Side-chain swaps in a nanobody against YoeB

The target is the bacterial endoribonuclease YoeB.

Target sequence: MGKIRQKIYRKIVELIKDIDRSPFLGLGKPEPLKYELSGFWSRRINDEHRLVYQVTDTEIVIIACKYHYAE

Starting nanobody, numbered sequentially along the chain: QVQLVESGGGLVQAGDSLRVSCAGSGFNFSFYNIGWFRQAPGKEREFVASIILNVVTLYADSVRGRFTISRDNAESMMYLQMNSLKPEDTAVYYCAAWKFSIKNGGLSIAYDYWGQGTQVTVSS

In silico complex, binder last:
């Protein structure tokens, strides 16, 4: 349990640093999102999860990334 | 108007279970990290549980194995199932929602909202 969460945590930290260096290119297959999410981008965390972020003139805001929620 | 409203608190006996809920409105609930915090009388508010970026679930050591956090983004709801309650779990429980921004290569709290709290009292 803790080891799986540690792996996901380490990947998120890695992506955040890469996004800070290069918001639109780099790790995790950066892709722009469309329609109501125009201005938002995604990076892959793993097969099931994407990290979604918004790039504005003044900041990069990290958005929740999971599209499928299980209880 | 952004609101977080907790419900489901009450008085229970040690060993009982209780489920508290948090309803969000006025914002896109699925874009936020969510969590539960609690404050006992005379103590500082402490972290209980959170779901970060919809993928990472974190618990305080004092509740691990007894409490379960969950969310339903379609209904803009968050829940905390509390099992094997102890008198030391007595507190006002607050739900919170927040975003992170990137600052100096790390994460910073950008936006946060808090509910008014719901009282949980566990008698011995």
């Amino acid at each position: 349990m803790g080891k799986i969460r540690q792996k996901i945590y380490r990947k998120i930290v890695e992506l955040i640093k890469d996004i800070d260096r290069s918001p639109f290119l780099g790790l995790g297959k950066p892709e722009p999102l469309k329609y109501e999410l125009s201005g938002f981008w995604s990076r892959r965390i793993n097969d099931e999860h994407r990290l979604v972020y918004q790039v504005t003139d003044t900041e990069i805001v990290i958005i929740a990334c999971k599209y499928h929620y299980a209880e | 108007q952004v609101q977080l409203v907790e419900s489901g608190g009450g008085l229970v006996q040690a060993g009982d279970s209780l489920r508290v809920s948090c309803a969000g409105s006025g914002f896109n609930f699925s874009f936020y990290n969510i969590g539960w915090f609690r404050q006992a009388p005379g103590k500082e508010r402490e972290f209980v549980a959170s779901i970060i970026l919809n993928v990472v679930t974190l618990y305080a050591d004092s509740v691990r194995g007894r409490f379960t956090i969950s969310r339903d983004n379609a209904e803009s709801m968050m829940y905390l199932q509390m099992n094997s309650l102890k008198p030391e779990d007595t507190a006002v429980y607050y739900c919170a929602a927040w975003k992170f921004s990137i600052k100096n290569g790390g994460l910073s709290i950008a936006y946060d909202y808090w509910g008014q709290g719901t009282q949980v009292t566990v008698s011995s």

All structures and binding effects here are computed, not measured, and may be mistaken.

If you tried S30->E and L107->F in the starting binder, our first template, what outcome for binding would you anticipate?

Prediction: A decline. In the template, binder S30 grazes target A64 and binder L107 grazes target I16. The mutant cannot be placed reliably on the target, so contacts cannot tell us whether the new charge or the larger ring is at fault. Neither swap is kept.

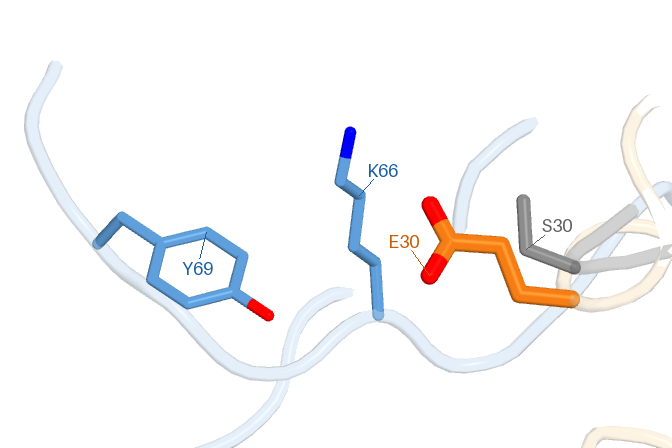
Binder S30->E near target K66 and Y69, with the old side chain gray, the new one orange and target residues blue. Dashes in these pictures mark polar contacts in a single prediction; only those that persist from model to model count as bonds in the text.

Consider K99->P in the binder's CDR3. Does it raise, lower, or preserve binding?

Prediction: Lowers it sharply. Binder K99 lies against V61 and I63 on a target strand, while the mutant has no dependable placement. Proline restricts the backbone and may disturb the neighboring backbone hydrogen bond from binder F100 to target I62. The template stands.

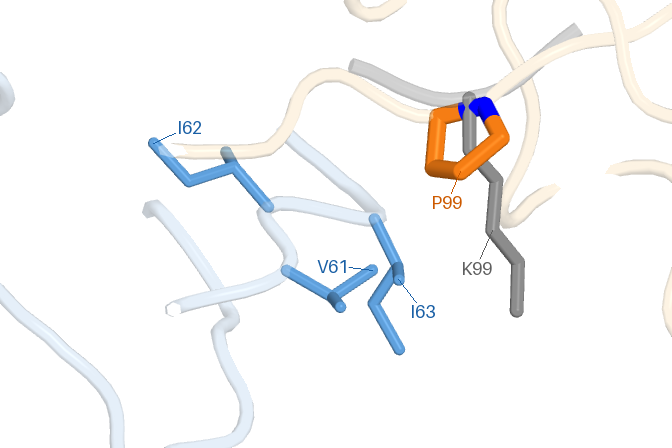
Binder K99->P beside target V61, I62 and I63.

Is binding lost with V55->I in the binder's CDR2?

Prediction: No, a great deal is gained. Valine contacts target I8 and H49, whereas isoleucine keeps only H49 in this model. Its extra carbon may fill the space better, but the contacts do not explain so large a gain. This mutant becomes the template.

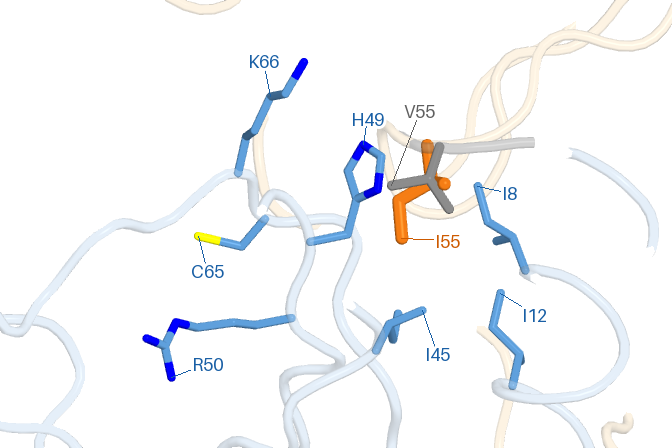
Binder V55->I among target I8, I12, I45 and H49.

Could you tell me whether F31->Y with K99->L makes the nanobody a weaker binder?

Prediction: Not weaker, just about equivalent. Like phenylalanine, binder Y31 rests on target L37 and I63 and shares a backbone hydrogen bond with target A64. Binder L99 meets target V61 and I63 as lysine does. The template is unchanged.

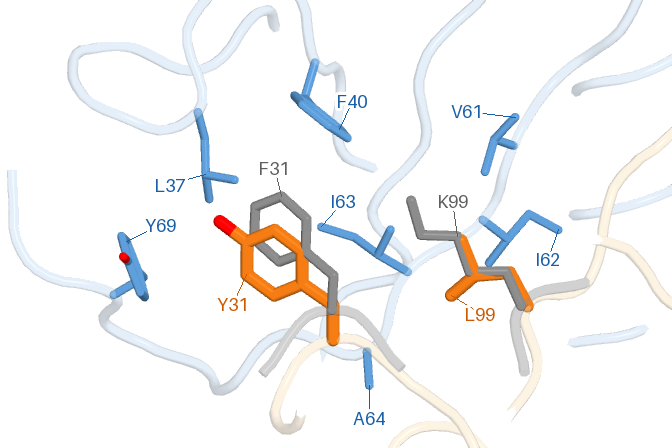
Binder F31->Y and K99->L with target L37, F40, V61, I63 and A64.

Can the nanobody's N54->H mutant out-bind the template?

Prediction: Yes, it can. Asparagine hydrogen-bonds to the backbone of target A64 and leans on target K66. Histidine preserves both interactions and also lies against target A64 and C65, so its flat, polar ring probably covers this loop more fully. The swap is carried forward.

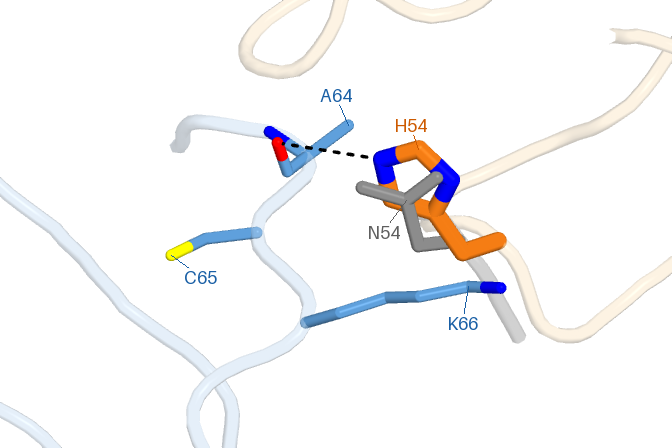
Binder N54->H beside target A64, C65 and K66.

What would you anticipate for binding if you tried S30->R, L53->D and G105->N in the binder?

Prediction: A steep decline. In the template, L53 nestles against target I12 and L51, while binder S30 only skims target A64 and C65, and binder G105 skims target D20. No reliable complex emerges for the mutant. A carboxylate on a hydrophobic patch is a plausible cause, though the swaps are not separated. All are dropped.

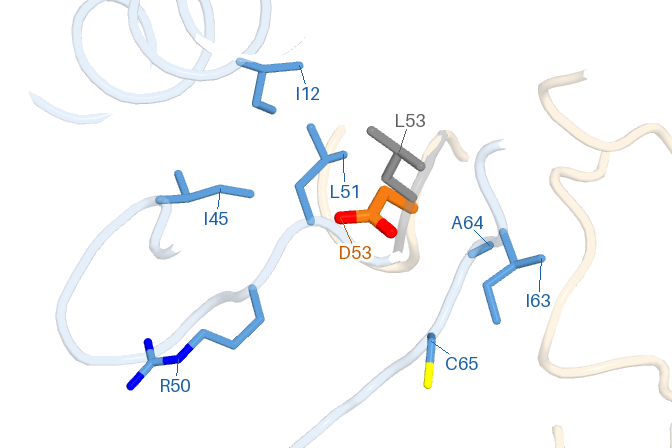
Binder L53->D, laid onto the template's pose, near target I12, L51 and A64.

Consider binder K99->L on its own. Does it raise, lower, or preserve binding?

Prediction: Roughly preserves it. Either side chain covers target V61 and I63, suggesting that lysine serves here through its hydrocarbon stem more than its charge. Elsewhere, the backbone of binder G105 gains a hydrogen bond to target D20, while target E59 loses its hydrogen bond with binder S101 and its contact with binder K103. The template keeps K99.

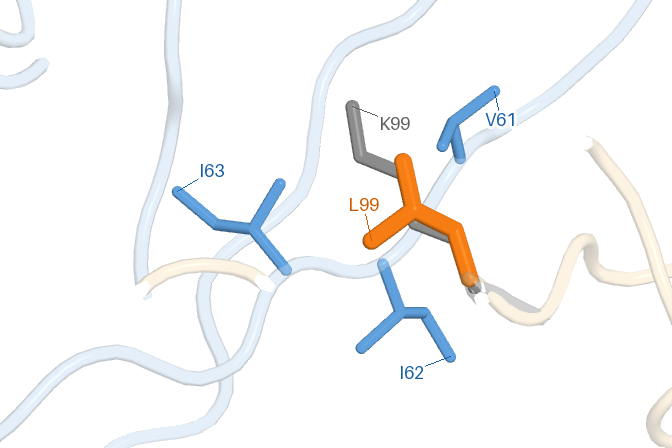
Binder K99->L beside target V61, I62 and I63.

Is binding lost with V56->L and T57->Y in the binder's CDR2?

Prediction: No, it is gained. Binder V56 has no lasting contact, but the longer leucine just reaches R5, I8, Y9 and I12 on the target helix. Binder position 57 brushes target R5 both before and after. Added hydrophobic cover on the helix may help, although neither swap is tested alone. Both join the template.

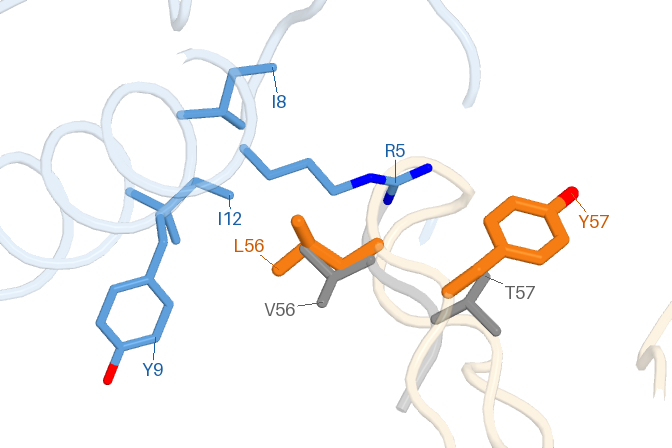
Binder V56->L and T57->Y with target R5, I8, Y9 and I12.

Might you tell me if F31->W, L58->N and S101->V together make the nanobody a weaker binder?

Prediction: Not weaker; stronger, in fact. Binder W31 retains the contacts with target L37 and I63 and the backbone bond to A64, and its larger ring also reaches target F40. Binder N58 hydrogen-bonds to target R5, where leucine has no stable partner. Binder V101 trades serine's hydrogen bond to target E59 for packing against E59 and V61, and neighboring binder I102 picks up target I19. Any of these could contribute, and all three swaps are kept.

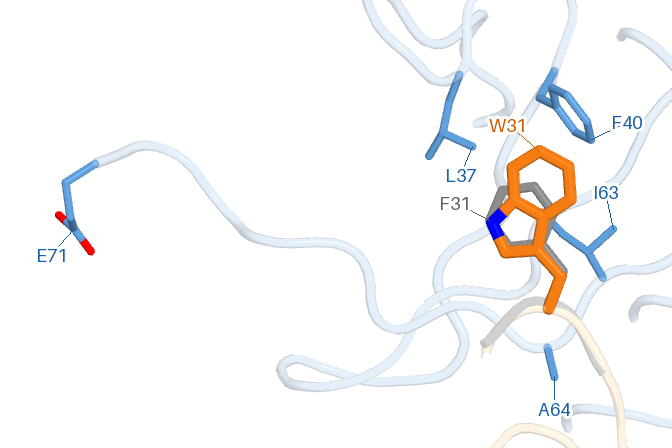
Binder F31->W among target L37, F40, I63 and A64.

If you tried L53->W and N58->L in the binder, what outcome would you expect?

Prediction: A large decline in binding. At binder position 53, tryptophan keeps target I12 and A64, loses L51, and adds I62 and C65, with a backbone hydrogen bond to C65. Binder I55 also gains target C65. However, binder W31 and H54 lose their hydrogen bonds to target A64, H54 leaves target C65, and binder L58 gives up the bond to target R5. The bulky ring may displace its neighbors, but the lost bond to R5 could matter too. The template stays.

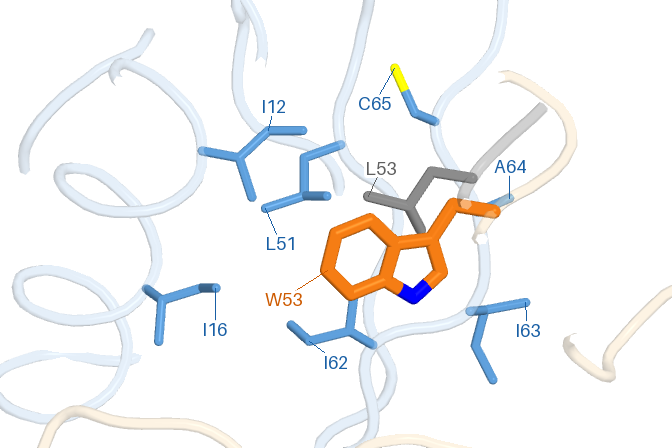
Binder L53->W among target I12, L51, I62, A64 and C65.

Consider N33->E, L53->D and I102->D in the binder. Do they raise, lower, or preserve binding?

Prediction: They lower it greatly. In the template, N33 only brushes target A64, and binder L53 sits against target I12, L51 and A64. Binder I102 tucks among target I16, I19, D20, I60 and I62, with a backbone bond to I60. The mutant has no trustworthy docked position. Burying charges in largely hydrophobic sites, one beside acidic target D20, is probably costly, though the blame cannot be divided. None is kept.

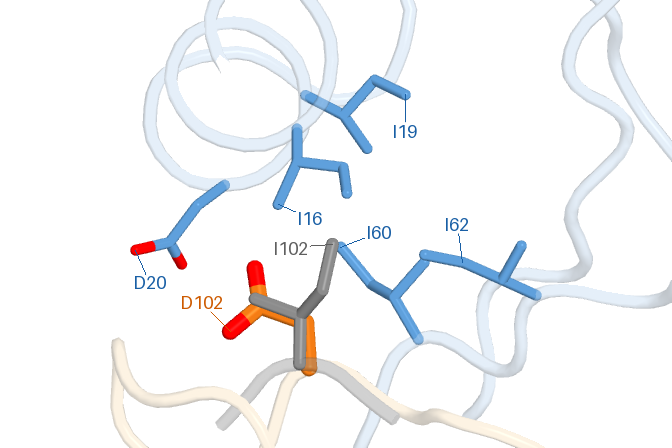
Binder I102->D, laid onto the template's pose, among target I16, I19, D20, I60 and I62.

Is binding lost with N104->K in the binder's CDR3?

Prediction: No, it is essentially preserved. Neither side chain holds a contact with the target, so the added positive charge seems to find no partner. The template keeps N104.

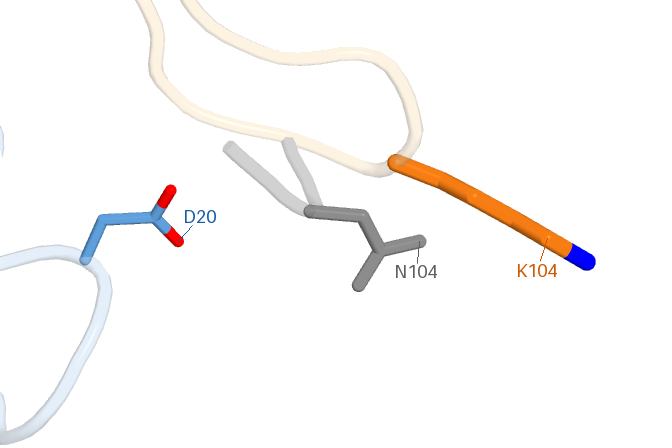
Binder N104->K with target D20.

I wonder whether S30->Q makes the nanobody a weaker binder. Does it?

Prediction: Not weaker, just much the same. Serine and glutamine both only skim target A64 and C65, so the longer polar side chain appears to add little. The swap is set aside.

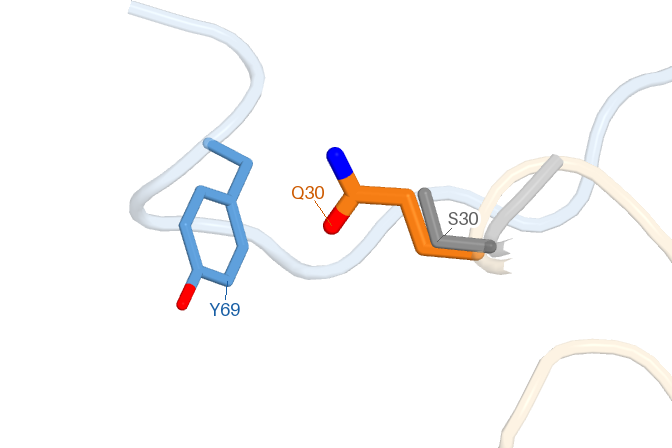
Binder S30->Q with target Y69.

Can the nanobody's N104->Q mutant out-bind the template?

Prediction: No, it roughly ties. The longer amide, like asparagine and lysine, makes no persistent contact, which suggests that this position lies outside the working interface. The template is unchanged.

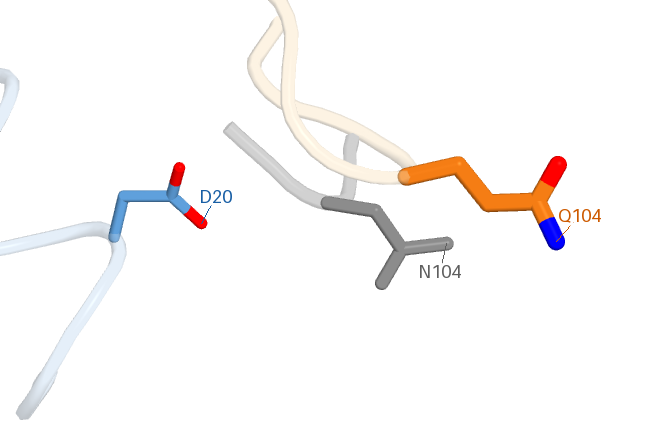
Binder N104->Q with target D20.

Can the nanobody's L53->E mutant bind more tightly than the template?

Prediction: No, it falls short. Glutamate keeps target L51 but loses leucine's contacts with target I12 and A64. Binder L56 gains target I8, while binder F100 stops packing against target I62. This lone swap supports the inference that the patch prefers a medium-sized hydrophobic side chain, consistent with the mutants carrying aspartate or tryptophan. Leucine stays.

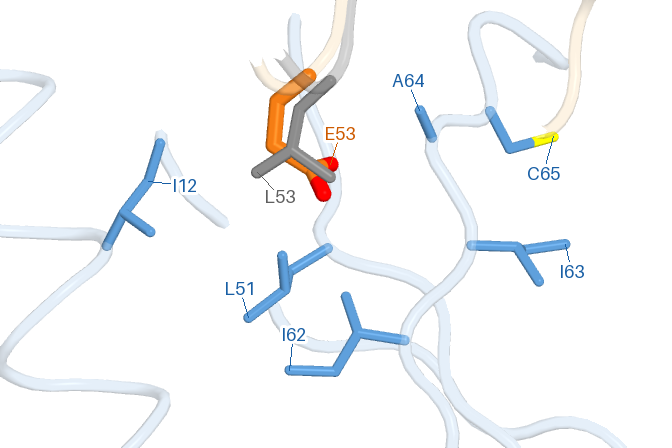
Binder L53->E among target I12, L51, I62 and A64.

If you tried H54->N, L56->V and V101->D in the binder, what outcome for binding would you anticipate?

Prediction: A severe decline. In the template, H54 hydrogen-bonds to the backbone of target A64 and covers A64 through K66. Binder L56 now rests on target Y9 and I12, and binder V101 on target E59 and V61. The mutant cannot be positioned with any certainty. Two swaps restore smaller starting residues and the third puts an acid beside acidic target E59, so each may share in the loss. None is adopted.

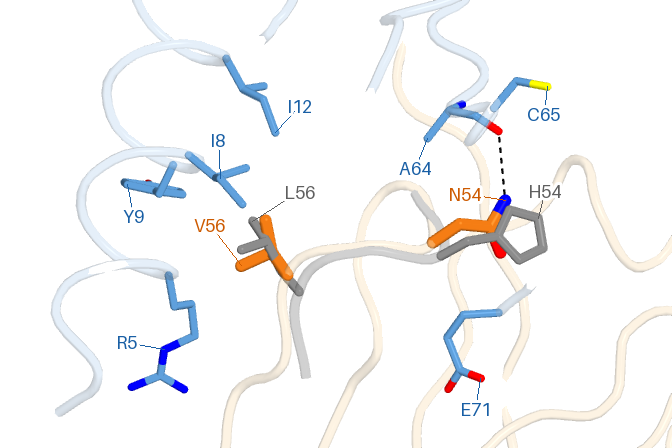
Binder H54->N and L56->V with target Y9, I12, A64 and C65.

The best design overall carries F31->W, N54->H, V55->I, V56->L, T57->Y, L58->N and S101->V. It is predicted to bind far better than the starting nanobody, and its interface is modelled with confidence.

Final sequence: QVQLVESGGGLVQAGDSLRVSCAGSGFNFSWYNIGWFRQAPGKEREFVASIILHILYNYADSVRGRFTISRDNAESMMYLQMNSLKPEDTAVYYCAAWKFVIKNGGLSIAYDYWGQGTQVTVSS

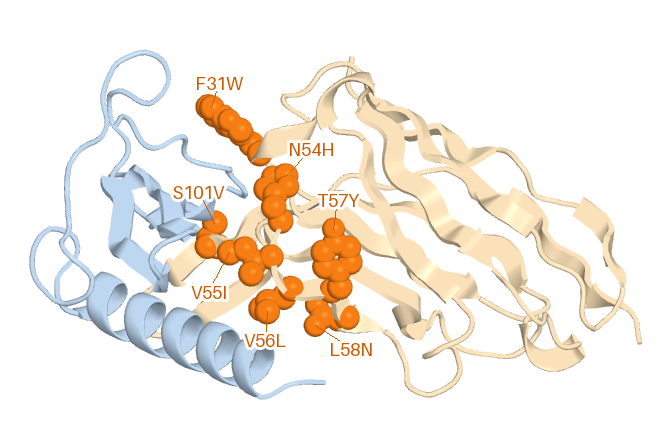
The final complex, with the target pale blue, the binder pale orange and side chains that differ from the start as orange spheres.

The predictions favor a binder that covers YoeB's hydrophobic helix and strand surfaces while preserving backbone hydrogen bonds to target I60, I62 and A64. In CDR2, single swaps support leucine at 53 against target I12 and L51, histidine at 54 along target A64 through K66, and isoleucine at 55 by target I8 and H49. Grouped swaps, with less certain credit, support binder W31 over target L37, F40 and I63, binder L56 on the helix, binder N58 bonded to target R5, and binder V101 over target V61.

In CDR3, the favored models keep binder F100 and I102 paired with the target strand, the isoleucine tucked between strand and helix, and binder Y111 bonded to target E59. Binder position 99 accepts lysine or leucine, while glutamine at 30 and lysine or glutamine at 104 change little. The predictions disfavor proline at binder position 99 and an acid at 53 and, on the evidence of combined swaps only, tryptophan at 53 and aspartate at 101 or 102.